# Reading a Minibinder's Interface, Step by Step

The starting design is a 63-residue minibinder that rests a helix and a strand against its target, a carboxypeptidase regulatory-like domain-containing protein from Salibacter.

Target: MKRLKISILALAGAAMIFASCEKDDPKEVNVTSSATITGNVQAQLDLRNDTNFVTNLENVEGVNIYARISTADLTTNVDPNFNYPSKVYKATTDADGNYELNVKAGSKTVAVEIYGDEFKRDVVLDSNNNTQSVNFSMMTDSITVTHQQTKIYDIVYQ

Starting design: DSLRERIRRKIQRAIRQFRQFLRSQGIHNPRLRLIIRIEPGFRYAIIDVEVRGELYRIYVNLQ

Backbone model:
């Protein structure tokens, strides 16, 4: 009985090893866990009294914030000759200017490129409530995450 | 070979590799929504792809 089990296991083991080796694709994404990136988006939308060394920042609703990761960072057997696609995650800031992105991340370090859409807003210039339409942008930045990590990333548009 | 034709072939190769990546994820013959942009100076093409509600980006070196 043990020798018969060993013989059957050897055949099944050889088939499983052979099938596993032939089915392992170094391009396969095998990560099921995630990391959280959250923060607040602000811009200077009101210039009244700024000449008194006070900078006023306002929360900005409705701004799209993105996180981009390479799927190579999700892969255990990276093929250096393969052009791994990036995965892009999108969040839109809420009424308080807050956003949250949930990105795939495993135990291997994941590099996250963070960026956002340019936007236009009226900026209050003076006490007479004169306004000017201003384009705002942010610099692309990079952070790192691993699974189950929460990173706070606050953004000030310029 | 014209520059335009070389760029076209590099983009086509990148899309074939992306379909290979999708097959490794169990996604076969999906409809792809593509937006292709070529950066100034023709250093990179950027392919933005939507597949089954998921967003991907592919960088294609053109040099």
């Amino acid at each position: 009985m043990k020798r018969l089990k060993i013989s059957i296991l050897a055949l099944a083991g050889a088939a499983m090893i052979f099938a596993s080796c032939e089915k392992d694709d170094p391009k396969e994404v095998n990560v099921t866990s995630s990391a959280t990136i959250t923060g607040n988006v602000q811009a200077q939308l009101d210039l009244r009294n700024d000449t008194n060394f006070v900078t006023n920042l306002e929360n900005v609703e409705g701004v799209n914030i993105y996180a981009r990761i390479s799927t190579a960072d999700l892969t255990t057997n990276v093929d250096p000759n393969f052009n791994y696609p990036s995965k892009v995650y999108k969040a839109t800031t809420d009424a308080d200017g807050n956003y949250e992105l949930n990105v795939k991340a495993g135990s291997k370090t994941v590099a996250v490129e963070i960026y956002g859409d340019e936007f236009k807003r009226d900026v209050v210039l003076d006490s007479n409530n004169n306004t000017q339409s201003v384009n705002f942008s942010m610099m692309t930045d990079s952070i790192t995450v691993t699974h189950q990590q929460t990173k706070i990333y606050d953004i000030v548009y310029q | 070979d014209s520059l335009r034709e070389r760029i076209r072939r590099k983009i086509q190769r990148a899309i074939r590799q992306f379909r290979q990546f999708l097959r490794s994820q169990g996604i076969h013959n999906p409809r792809l929504r593509l937006i292709i942009r070529i950066e100034p100076g023709f250093r990179y093409a950027i392919i933005d792809v939507e597949v089954r509600g998921e967003l991907y980006r592919i960088y294609v070196n053109l040099q």

The binder's first helix lies against target loops: Q17 touches F82, F18 touches P85, Q20 and S24 meet K27, and Q25 meets V29. Binder F21 reaches four target residues, V29, T71, F82 and P85.

The binder's third strand pairs with a target strand through backbone hydrogen bonds, L55 to V88 and R57 to S86. Binder E54 and Y56 flank the target's K87, E54 forming a salt bridge, while Y59 hydrogen-bonds to the target's R68 and N83.

Structures and outcomes alike are computed, not measured, with every verdict on binding drawn from a prediction of interface quality. Each step makes substitutions in the best design so far and is compared with it.

## Step 1

What does Q17->M + F18->I do in the helix?

Prediction: The effect is strongly negative. The variant cannot be placed reliably on the target, so its contacts offer no explanation. The original side chains, against the target's F82 and P85, stay.

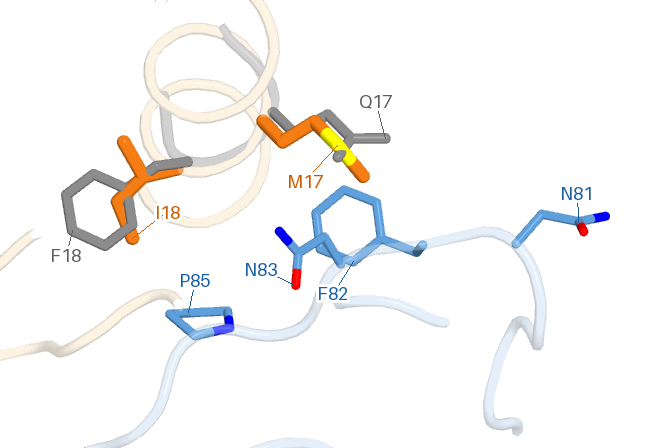
Q17->M + F18->I laid onto the earlier pose near target F82 and P85, with old side chains gray, new ones orange and target residues blue. Only one of the repeated predictions is pictured each time, with dashes for its possible hydrogen bonds; the discussion ignores those that don't recur across predictions.

## Step 2

How does the strand respond to E54->K + Y59->H?

Prediction: The variant scores far below the starting design. Lysine loses the salt bridge to target K87, plausibly because like charges repel. Histidine keeps the backbone hydrogen bond with target N83 but loses R68, and the binder shifts.

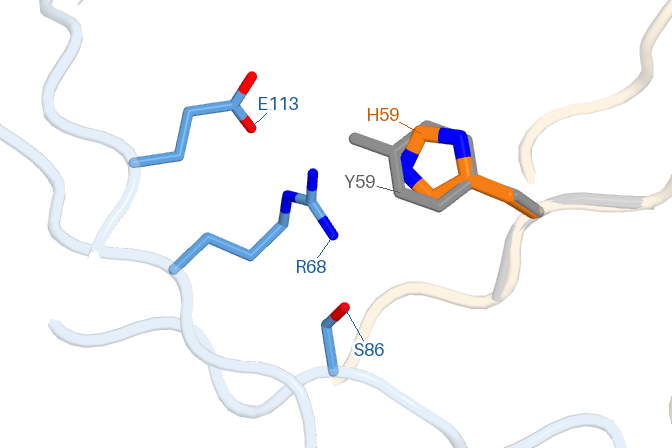
Y59->H near target R68, S86 and E113.

## Step 3

What follows from Q25->L + R57->F?

Prediction: It ranks much lower. Phenylalanine preserves the strand pairing and adds packing against target R68 and V88, while leucine loses target V29. Extra hydrophobic contact does not ensure a better design.

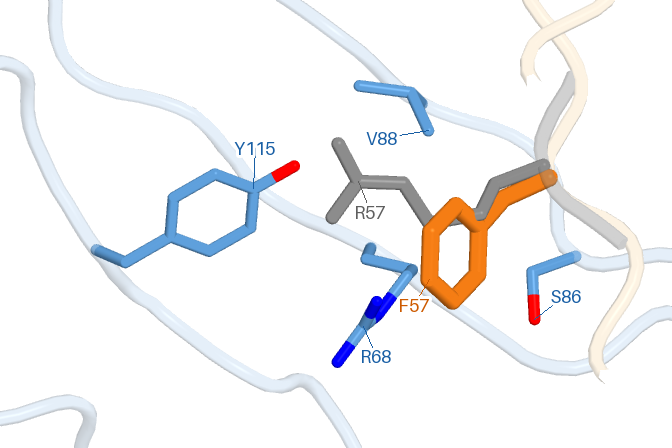
R57->F among target R68, S86, V88 and Y115.

## Step 4

Where does S24->N + Q25->I leave the helix?

Prediction: The design ranks lower. Asparagine trades target K27 for a graze of D25 and P26, and isoleucine moves from target V29 to E28. The binder shifts and its F21 also loses V29, suggesting a poorer seat on this loop.

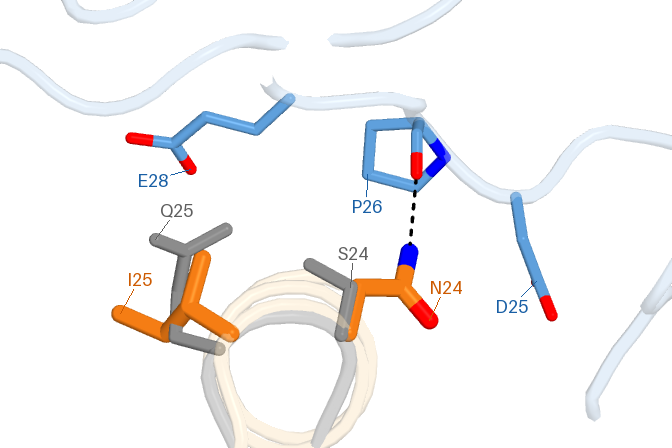
S24->N + Q25->I near target D25, P26 and E28, with the old binder laid onto the new pose.

## Step 5

How does S24->R + L55->M compare?

Prediction: It scores below the starting design. Methionine reproduces leucine's contacts with target V88, but arginine finds no lasting partner. Binder Y56 gains target P85, while F21 and Q25 both lose V29, which may be the greater cost.

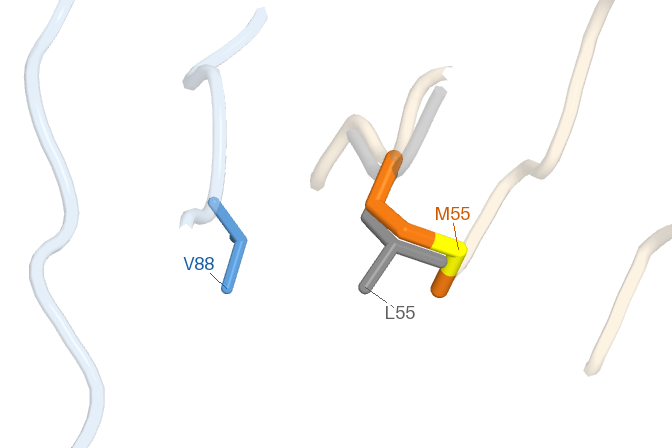
L55->M beside target V88.

## Step 6

What happens with L55->I + R57->S?

Prediction: The effect is large and negative. Both backbone pairings and the packing on target V88 survive, and binder Y56 gains target P85. The binder shifts, but the contacts do not account for the drop.

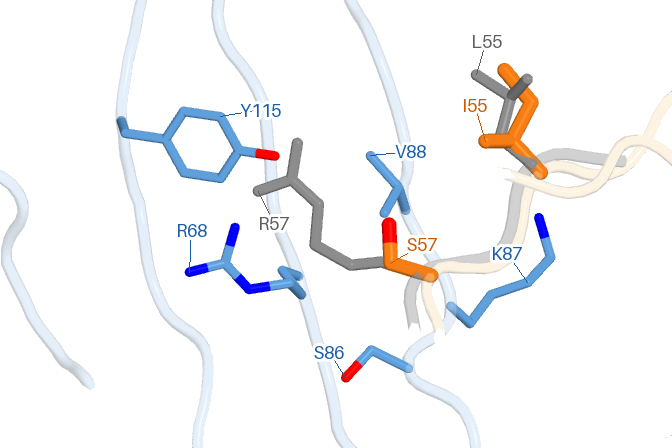
L55->I + R57->S along target S86, K87 and V88, with R68 and Y115.

## Step 7

What comes of F18->Y + Q25->R?

Prediction: This pair ranks far lower. Tyrosine still touches target P85, and arginine exchanges target V29 for a salt bridge with E28. In the shifted pose, binder Q17 loses F82 and F21 loses V29, so the charge pair may come at the expense of packing.

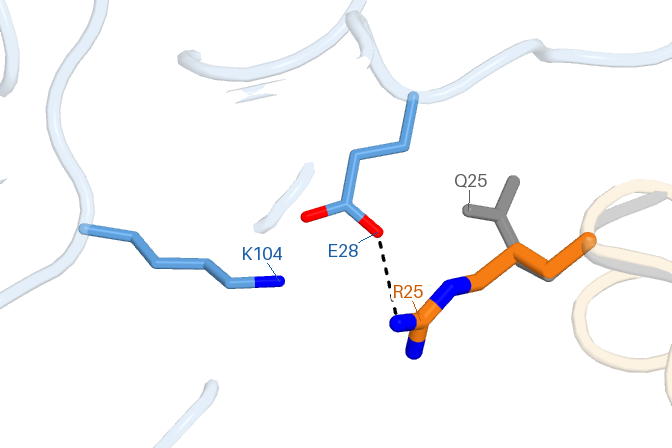
Q25->R near target E28 and K104, with the old binder laid onto the new pose.

## Step 8

How does the design fare with Y56->W + Y59->F?

Prediction: It scores above the starting design, and both substitutions carry forward. Tyrosine 56 touched only the target's K87, whereas the larger tryptophan spans P85, S86 and K87. Phenylalanine gives up the hydrogen bond to target R68 but keeps the packing there and the backbone bond with N83.

Binder R57 now reaches target R68 and S24 rests on P26, while Q25 loosens from V29. Broader aromatic coverage is a plausible cause, though neither substitution is tested alone.

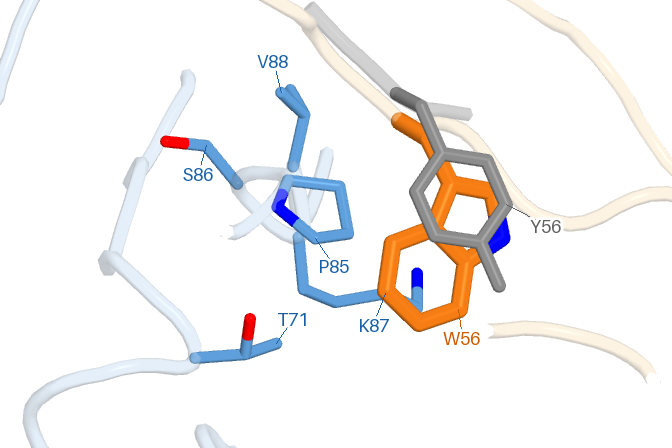
Y56->W beside target P85, S86 and K87, with T71 and V88.

## Step 9

What is the effect of F21->L + S24->K?

Prediction: The effect is negative. Leucine keeps target F82 and P85 but no longer reaches V29 or T71, and binder W56 loses S86. Lysine leaves target P26 for a salt bridge with D25, which apparently cannot make up for the lost packing.

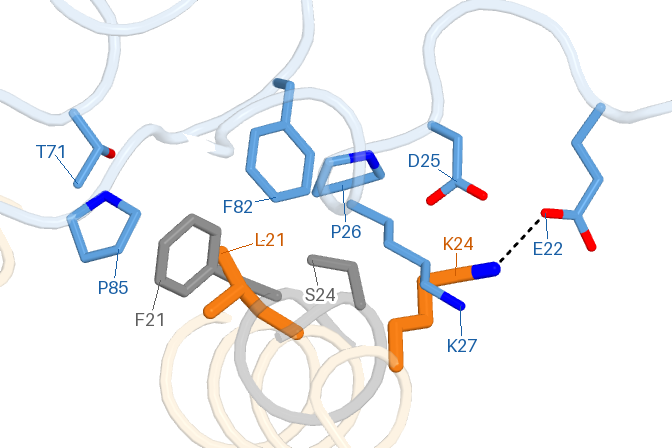
F21->L + S24->K near target D25, P26, T71, F82 and P85.

## Step 10

Where does E54->D + L55->Y land?

Prediction: It ranks lower than the best design so far. Aspartate forms a salt bridge with target K87, which E54 by now merely touches. Tyrosine keeps the backbone pairing with target V88 but loses leucine's packing there and its backbone hydrogen bond with K87, perhaps a poor exchange.

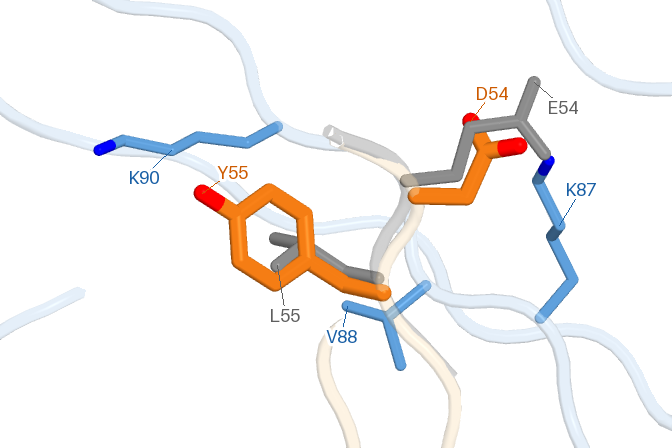
E54->D + L55->Y near target K87, V88 and K90.

## Step 11

How does F18->L + L55->H turn out?

Prediction: The variant scores below the best design so far. Leucine still meets target P85, and histidine holds V88 but loses the bond with K87. Binder R13, Q17 and I58 gain contacts with target N81, N83 and P85, while S24, W56 and R57 lose P26, S86 and R68. This mixed picture points to no single cause.

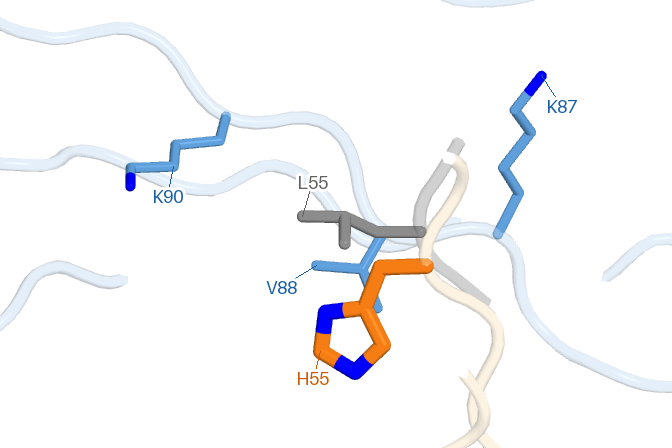
L55->H near target K87, V88 and K90.

## Step 12

What should we expect from Q20->V + R57->S?

Prediction: The rank is essentially unchanged, and the pair is not kept. Valine packs against target K27, where glutamine had only brushed the loop. Serine keeps the backbone pairing with target S86, but both it and binder F59 lose R68. Gain and loss may cancel; either way, R57->S need not bring the drop seen in step 6.

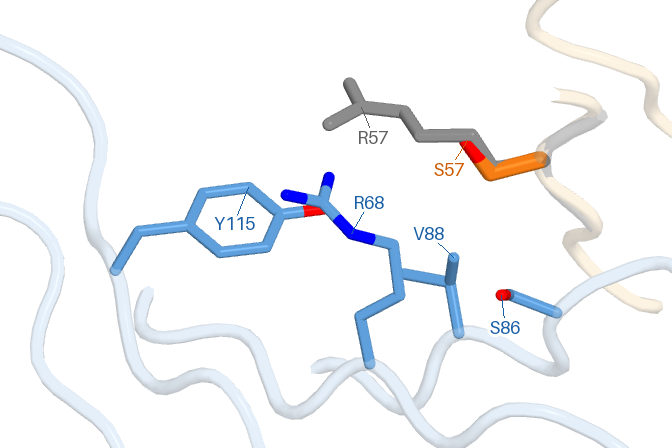
R57->S near target R68, S86, V88 and Y115.

## Step 13

What does Q25->M + F59->H bring?

Prediction: The design ranks much lower. Methionine loses even glutamine's light touch on target K27 and V29, and binder S24 leaves P26. As in step 2, histidine keeps target N83 but misses R68, suggesting that a six-membered ring suits position 59 better.

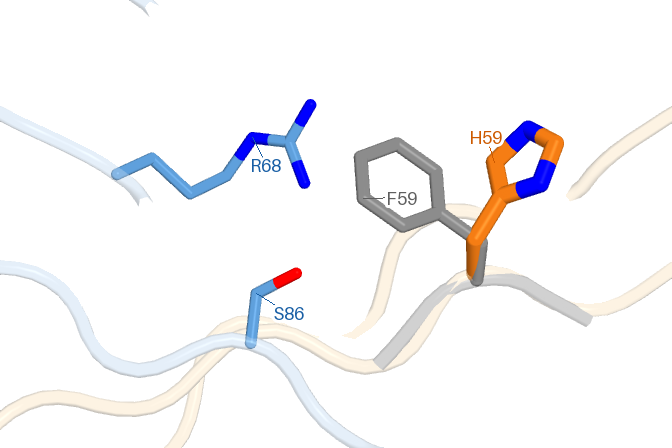
F59->H near target R68 and S86.

## Step 14

How does Q17->V + W56->Y perform?

Prediction: The effect is sharply negative, and no reliable binding arrangement emerges. The contacts at stake are glutamine's with target F82 and tryptophan's with P85 through K87. Tyrosine 56 was compatible with the starting pose, and step 1 also lost its pose on replacing Q17, so suspicion leans toward position 17.

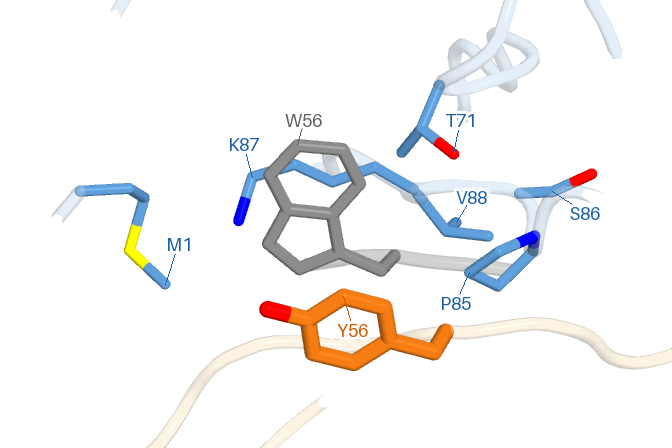
W56->Y near target T71, P85, S86, K87 and V88.

## Step 15

What do we get from S24->Y + E54->N?

Prediction: It scores about level with the best design so far, which stays. Tyrosine packs against target K27 instead of P26, while asparagine only skims K87. A negative charge at binder position 54 seems dispensable, at least in this pairing.

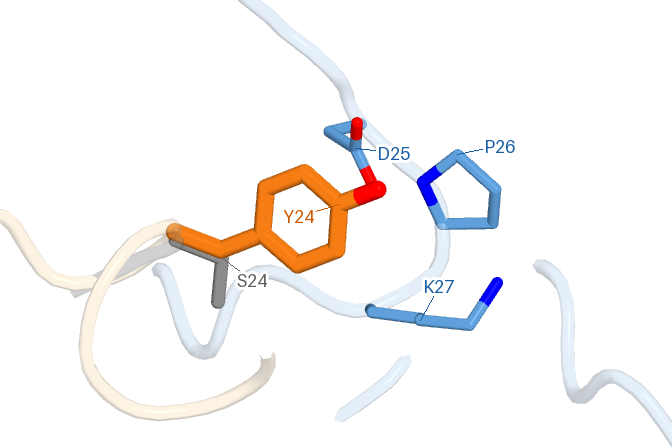
S24->Y near target D25, P26 and K27.

## Step 16

What results from S24->A + Y44->L?

Prediction: The effect is positive, and both substitutions are kept. Alanine moves the contact from target P26 to K27. Binder Q20 also settles on K27, and Q25 hydrogen-bonds to the backbone of K27 and V29.

A small, helix-favoring residue may let the helix sit snugly against this loop. Position 44, in the binder's second strand, has no persistent target contact before or after, but an indirect contribution remains possible.

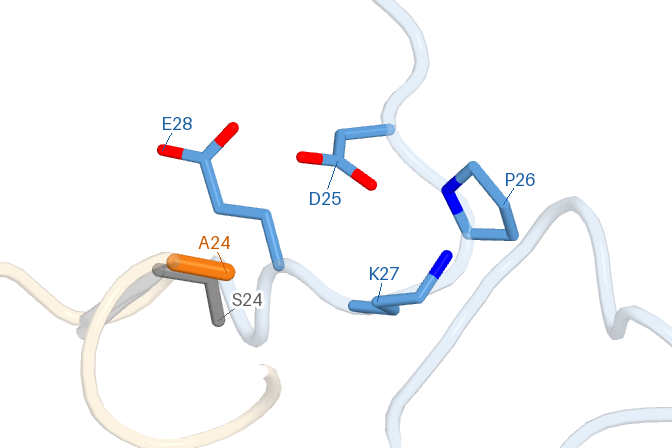
S24->A near target D25, P26, K27 and E28.

## What this target wants

The best design overall carries S24->A + Y44->L + Y56->W + Y59->F. It ranks far higher than the start, with a confidently predicted interface.

Final design: DSLRERIRRKIQRAIRQFRQFLRAQGIHNPRLRLIIRIEPGFRLAIIDVEVRGELWRIFVNLQ

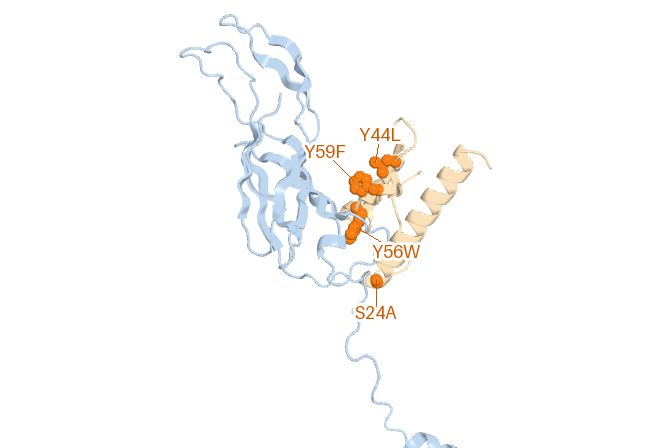
The final complex, target pale blue and binder pale orange, with side chains that differ from the start as orange spheres.

Because every step changes two residues, preferences at single positions are inferences.

On the binder's helix, the predictions favor Q17 against target F82, phenylalanine at 18 against P85, and phenylalanine at 21 spanning V29, T71, F82 and P85. They favor alanine at 24 beside target K27, although tyrosine appears tolerated, and glutamine at 25, whose amide can hydrogen-bond to the loop's backbone.

On the binder's strand, they favor intact backbone pairing with target S86 and V88, leucine at 55 against V88, tryptophan at 56 across P85 through K87, and phenylalanine at 59 against R68. Positions 20, 54 and 57 appear to allow some variation.

The predictions discourage lysine at 54, histidine at 59, positive charge at 24, and the replacements tried at 17, 18, 21, 25 and 55. They also discourage giving up packing for a salt bridge: each variant that does so ranks lower.